Reshaping a minibinder's interface with XisI

The starting design was a 78-residue helical minibinder that lay against loops and short helical stretches of XisI, a protein from an unclassified Alkalinema. All structures here were predicted, and the binding outcomes were computed from their interfaces rather than measured.

Target: MERLEQYRDIITALLAEYAGGEVVQADSEIQTIYDRDRDHYQLVSLGWQGNRRFYSVLMNLDIKNGKVWIQRNETDRLTAQALVERGVRKEDIVLGLQPEYARADTGYSIA

Starting design: SEEAEKLRKQIIEAFKQGESGQTPEIIRLLAQLAKIDPSFLDEAIELAKEVIKKKGFSESDEWRNLLQYIRYLKERYQ

Here is the predicted structure of the unmutated complex.
């Protein structure tokens, strides 16, 4: 329970930091979207390019069974490395955006 | 070595093709190569970036995921 809350705090602080570091154009914005009840955490870019509407989830992190799942990462950040540096145990990180057979190769948890 | 050179050639060819669905095979080959010649991972990063550049944002999702995989392999084997 205390570790789970620690992971929630780490994730939200990290996504807030990433949101502040994104380059934002005049007709766009970056949002952080947190669901602490179901443990879904997103960094979202949205806006307009001329007459074209865009909406893109840049990063999606979940907590599942006590582990942090990196489900999407459209940034150049190494988010698992950042999580470890902030105190998430390496065995509690899953590269969910990779097929299962590839996860063991990186030294993070398979599931 | 002869095994490393064979793997490099297969990986480079797959990146040149850049076809949808090839990333599982590239991952398998890179996992093998990283153990015997991790220096290739820097080149693999650049190859992945070239595919991403050619395909554009909406068509490059699997290749961006592959790029992240290569960077984590580099972290492990360097």
């Amino acid at each position: 329970m205390e570790r789970l809350e620690q992971y929630r705090d780490i994730i939200t602080a990290l996504l807030a930091e990433y949101a502040g570091g994104e380059v934002v154009q005049a007709d766009s914005e970056i949002q952080t979207i947190y669901d602490r009840d179901r443990d879904h955490y997103q960094l979202v870019s949205l806006g307009w390019q001329g007459n074209r509407r865009f909406y893109s989830v840049l990063m999606n992190l979940d907590i599942k069974n006590g582990k942090v799942w990196i489900q999407r990462n459209e940034t150049d950040r190494l988010t698992a490395q950042a999580l470890v540096e902030r105190g998430v145990r390496k065995e509690d990180i899953v590269l969910g955006l990779q097929p299962e057979y590839a996860r063991a190769d990186t030294g993070y948890s398979i599931a | 070595s002869e095994e490393a050179e064979k793997l490099r050639k297969q990986i480079i060819e797959a990146f040149k093709q850049g076809e949808s669905g090839q990333t599982p095979e590239i991952i398998r080959l890179l996992a093998q190569l990283a153990k015997i010649d991790p220096s290739f991972l820097d080149e693999a990063i650049e190859l992945a970036k070239e595919v991403i550049k050619k395909k554009g944002f909406s068509e490059s999702d699997e290749w961006r995921n592959l790029l992240q995989y290569i960077r984590y392999l580099k972290e492990r084997y360097q």

The binder's fourth helix made most of the contacts. Its Y72 sat among target L78, A80, L95, T106 and Y108 and hydrogen bonded to the backbone of T79 and A80. A turn away, binder Y69 lay against target Q98, A102, D105 and T106. From the second helix, binder I27 reached target Y101 and A102.

The first trial swapped F to L at position 57, R to Q at 71 and E to R at 75, and predicted affinity fell sharply. Binder F57 had been peripheral, but R71 had hydrogen bonded to the target's D76 backbone, and E75 to target Y108. The variant could not be placed reliably, so its contacts were unknown.

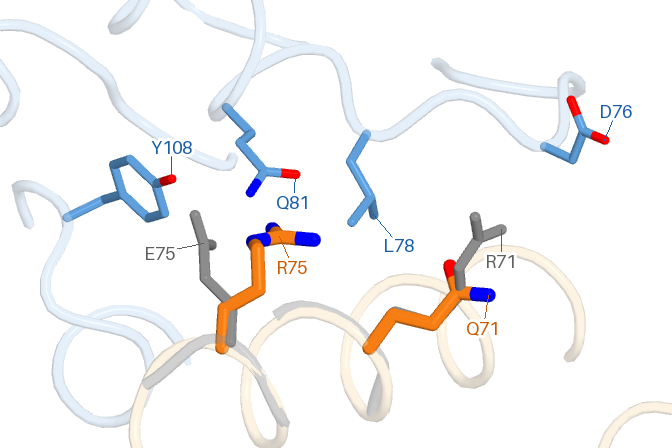
R to Q at 71 and E to R at 75 are overlaid on the parent's pose, with old side chains gray, new ones orange and target D76, L78, Q81 and Y108 blue. The close-ups each come from a single predicted structure, whose polar contacts are dashed; the discussion ignores those that don't recur across predictions.

Swapping Y to F at position 72 and L to M at 73 was predicted to be strongly deleterious. No dependable pose emerged. Phenylalanine lacks the hydroxyl that presumably tied binder Y72 to the target backbone, although disturbing L73, which had rested on target D105, may also have mattered.

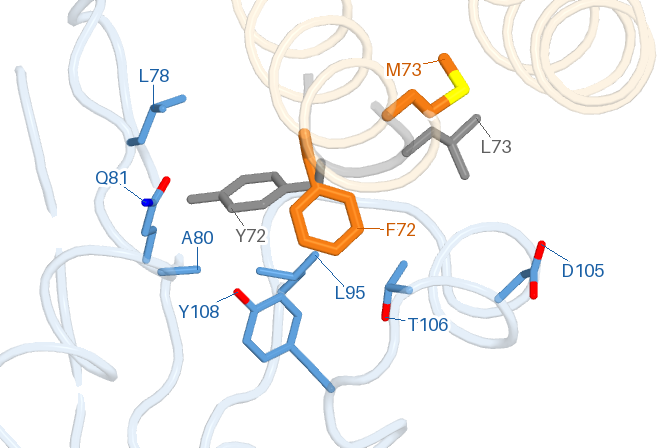
Y to F at 72 and L to M at 73 appear with target A80, L95 and D105.

With P to Q at position 24 and E to L at 75, predicted affinity was lower. Binder P24 had only grazed target Y101, and leucine could not reproduce the glutamate's hydrogen bond to target Y108. The placement was too uncertain to establish a cause.

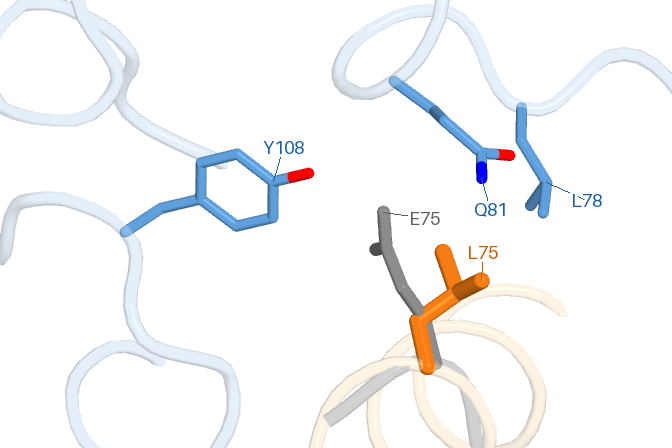
E to L at 75 is overlaid on the parent's pose beside target Q81 and Y108.

Next came A to R at position 31, R to H at 64 and E to K at 75, and predicted affinity decreased greatly. The model found no convincing arrangement. Losing the salt bridge from binder R64 to target E74 was one possible contributor.

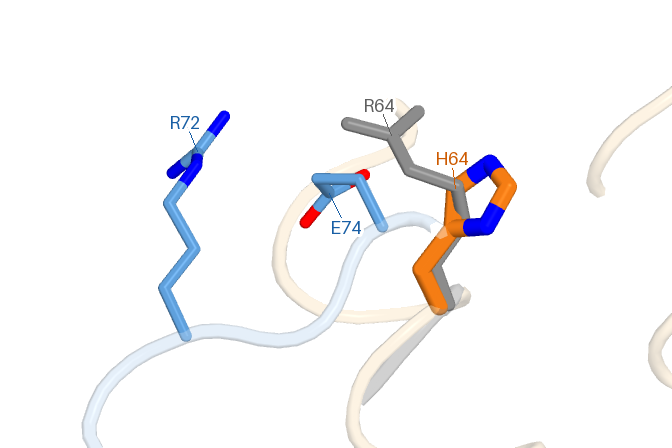
R to H at 64 is overlaid on the parent's pose near target R72 and E74.

The combination of P to F at position 24, Y to D at 69 and R to K at 71 was expected to be a much weaker binder. Its pose was unresolved, but aspartate at 69 would replace a well-packed ring with a negative charge near target D105, plausibly causing repulsion.

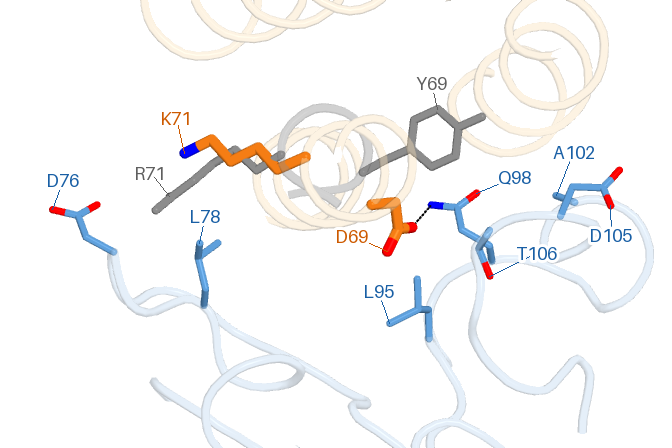
Y to D at 69 and R to K at 71 are drawn with target D76, L78, Q98 and D105.

Pairing I to R at position 27 with R to K at 71 made predicted affinity rise sharply. Binder R27 kept the packing on target Y101 and A102, extended it to P99 and hydrogen bonded to Q98, as suits a long aliphatic stem with a polar tip. Binder K71 gave up target D76 but stayed on L78, and binder K35 gained a salt bridge to target D105. This became the parent sequence.

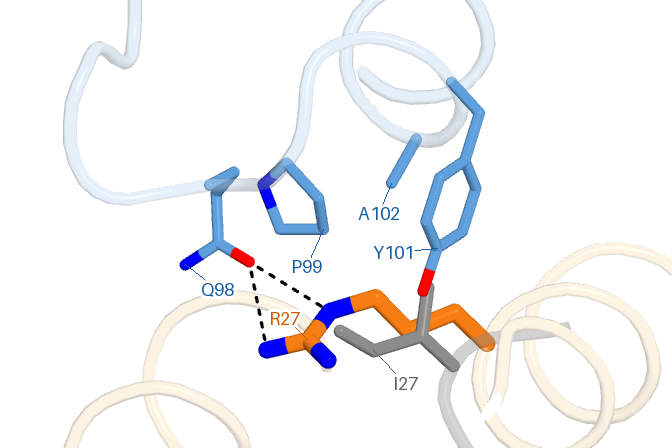
I to R at 27 is shown with target Q98, P99, Y101 and A102.

Reversing those swaps, R to I at position 27 and K to R at 71, while adding E to A at 75 was predicted to be neutral. Binder position 27 lost its hydrogen bond to target Q98, 71 regained the target's D76 backbone, and A75 hardly reached target Q81. This variant differed from the start only at 75 yet matched the parent, suggesting that the glutamate was dispensable, even unhelpful, in the starting design. The parent sequence was retained.

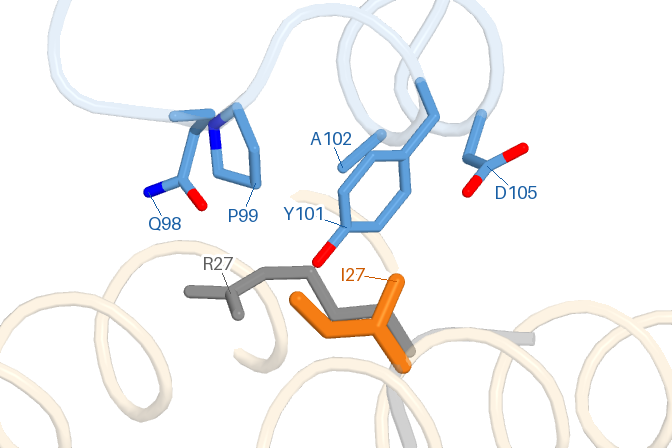
R to I at 27 is shown with target Q98, Y101 and A102.

After swaps of P to D at position 24 and R to K at 28, predicted affinity increased greatly. Both converged on target Y101. Binder D24 added backbone and side-chain hydrogen bonds where proline, which has no amide hydrogen, had only packed. K28 lay against the same tyrosine, whereas the arginine had made no stable contact. This fuller grip probably explained the gain, and both swaps entered the parent sequence.

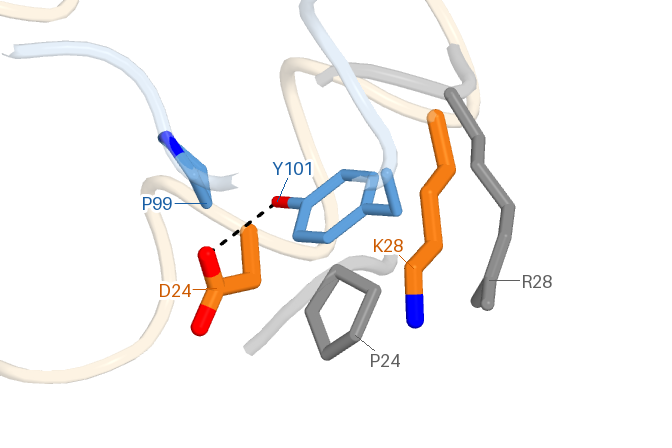
P to D at 24 and R to K at 28 appear beside target P99 and Y101.

Swapping N to Y at position 65 and E to I at 75 left predicted affinity about level. Binder Y65 added a hydrogen bond to target E74, while I75 still touched target Q81 but lost the hydrogen bonds to Q81 and Y108. Gains and losses may have cancelled, and neither swap was kept.

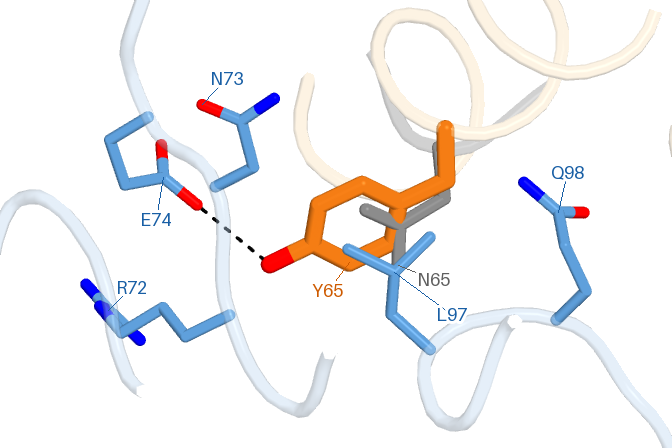
N to Y at 65 is drawn with target E74, L97 and Q98.

Predicted affinity fell steeply with F to T at position 57, K to Y at 71 and L to P at 73. No trustworthy pose resulted. Proline next to binder Y72 could well have distorted the main contact helix, though its effect was not isolated.

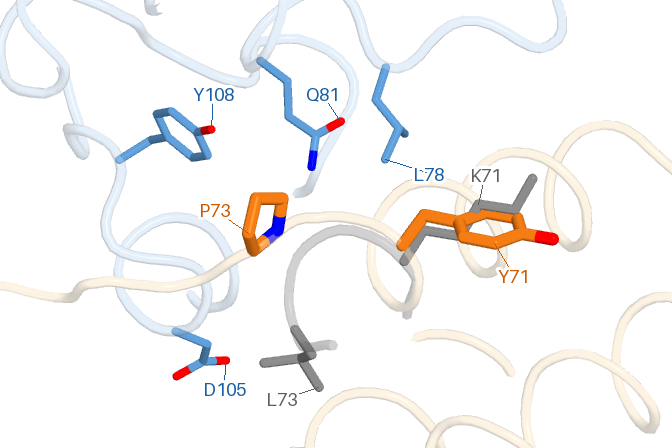
K to Y at 71 and L to P at 73 are overlaid on the parent's pose near target L78 and D105.

The trial of A to E at position 31 and Q to L at 68 was predicted to be deleterious. Binder E31 brought a like charge close to target D105. L68 packed against target N73 and L97 but lost the glutamine's hydrogen bonds to N73. Either change could have been costly.

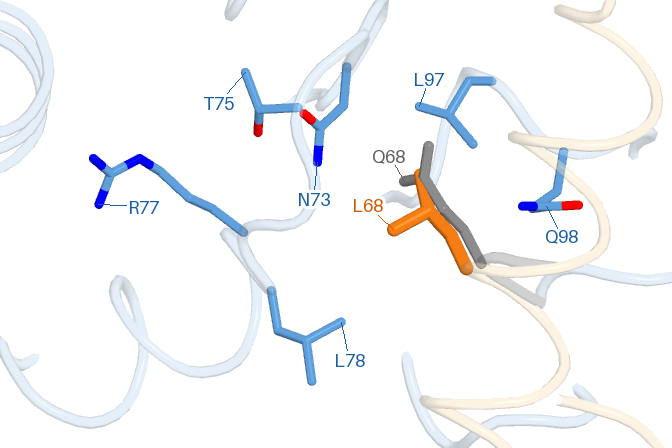
Q to L at 68 is shown with target N73 and L97.

With F to K at position 57, R to F at 64 and K to S at 71, predicted affinity decreased. The salt bridge to target E74 passed from binder position 64 to 57, F64 packed against that glutamate, and S71 still touched target L78. The relocated bridge may have been a poor substitute, and binder Q68 also lost a hydrogen bond to target N73.

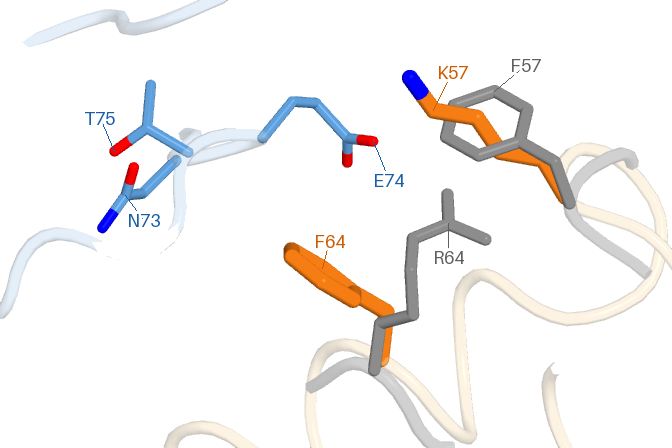
R to F at 64 and F to K at 57 appear with target N73, E74 and T75.

Swapping Y to F at position 72 and Y to H at 77 gave a much lower predicted affinity. Binder F72 lost the hydrogen bonds to the target's T79 and A80 backbone and the packing on L78 and Y108. Binder Y77 had been marginal at the interface, so the missing hydroxyl at 72, shared with the second trial, seemed the likelier cause.

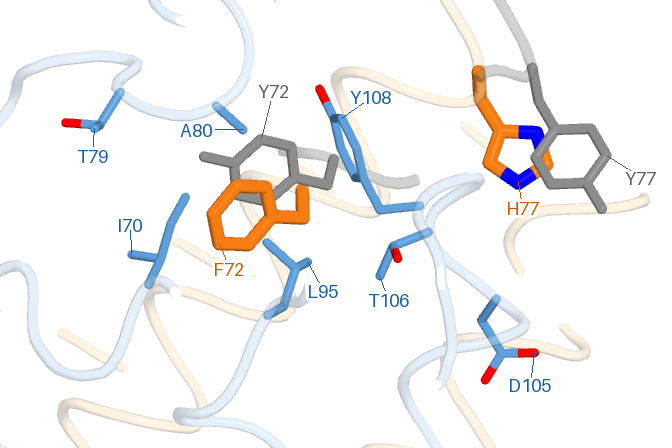
Y to F at 72 and Y to H at 77 are drawn with target T79, A80, D105 and Y108.

A variant with R to T at position 27 and Y to P at 69 was expected to be a far weaker binder. Its placement was uncertain. Threonine probably could not reach target Q98 as arginine had, while proline removed a central ring and likely strained the helix.

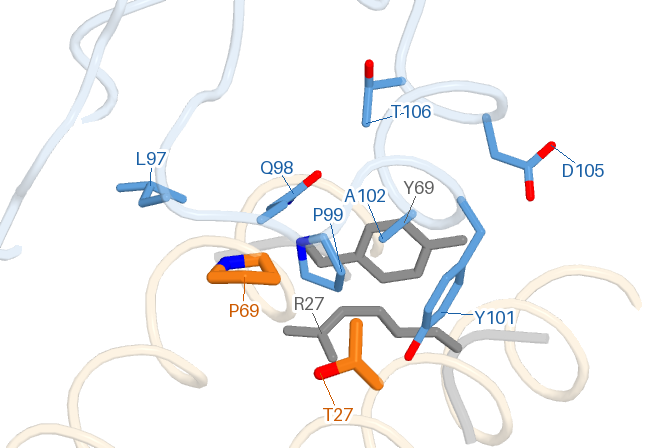
Y to P at 69 and R to T at 27 appear with target Q98, Y101 and D105.

Predicted affinity fell with A to N at position 31 and Y to I at 77. Binder N31 touched target D105 as alanine had, I77 made no lasting contact, and binder Y69 slipped off target Q98. These small changes did not clearly explain the result.

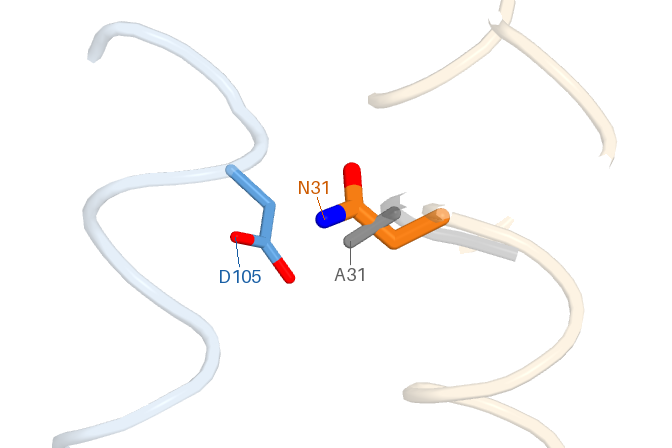
A to N at 31 is shown beside target D105.

With D to S at position 61, R to N at 76 and Y to F at 77, predicted affinity rose. Binder N76 held the target's D105 backbone and T106 but released A104 and G107, while F77 remained peripheral. Binder N65 gained hydrogen bonds to target L97 and Q98, and binder K35 recovered its salt bridge. Removing a negative charge near target E74 may have helped, though no single swap could be credited. All three joined the parent sequence.

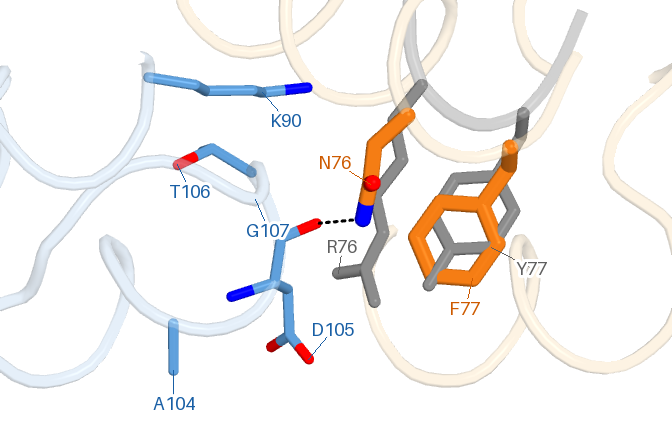
R to N at 76 and Y to F at 77 are drawn with target A104, D105, T106 and G107.

Swapping W to F at position 63 and K to E at 71 was predicted to be neutral. Neither ring at 63 engaged the target steadily, and binder E71 lay on target L78 as lysine had, suggesting that this contact depended little on charge. The parent sequence stood.

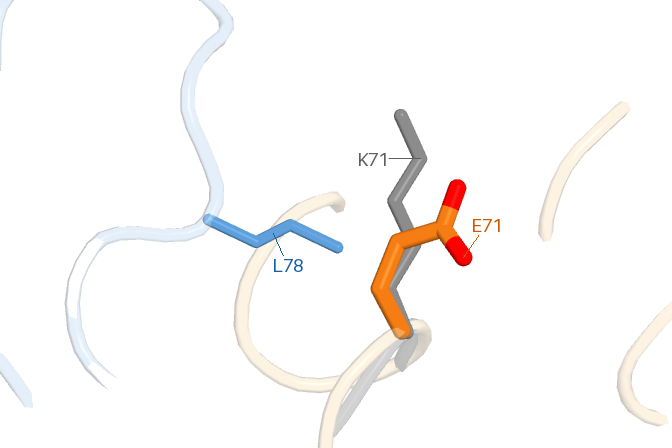
K to E at 71 is shown beside target L78.

The best design carried D24, R27, K28, S61, K71, N76 and F77. Its interface was modelled with confidence, and its predicted affinity was far higher than the starting design's.

Final design: SEEAEKLRKQIIEAFKQGESGQTDEIRKLLAQLAKIDPSFLDEAIELAKEVIKKKGFSESSEWRNLLQYIKYLKENFQ

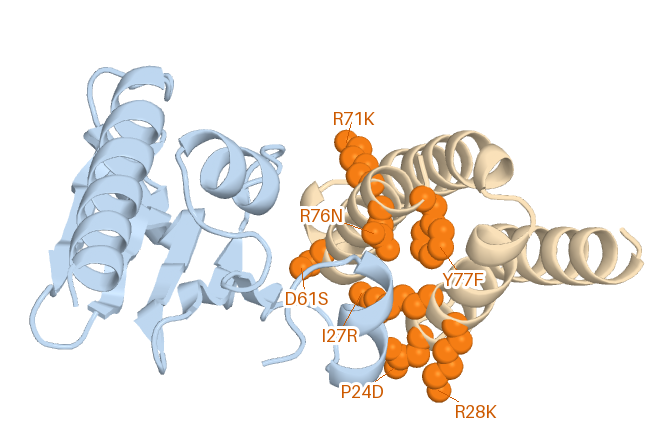
The final complex shows the target in pale blue, the binder in pale orange and side chains that differ from the start as orange spheres.

The predictions favored an unbroken fourth helix carrying tyrosines at 69 and 72, the first packing across target Q98, A102 and T106, and the second combining hydrophobic packing with hydrogen bonds to the target backbone. On the binder's second helix, they favored D24, R27 and K28 gathered around target Y101, with a small A31 and a positive K35 facing target D105. Binder R64 supplied a countercharge for target E74, and amide side chains at binder positions 65, 68 and 76 suited the neighbouring polar groups. Positions 71 and 75 tolerated some variety, depending on the accompanying swaps. The predictions disfavored variants that put proline in the fourth helix, removed the hydroxyl at 72, replaced R64 or placed an acid at 31 or 69, near target D105.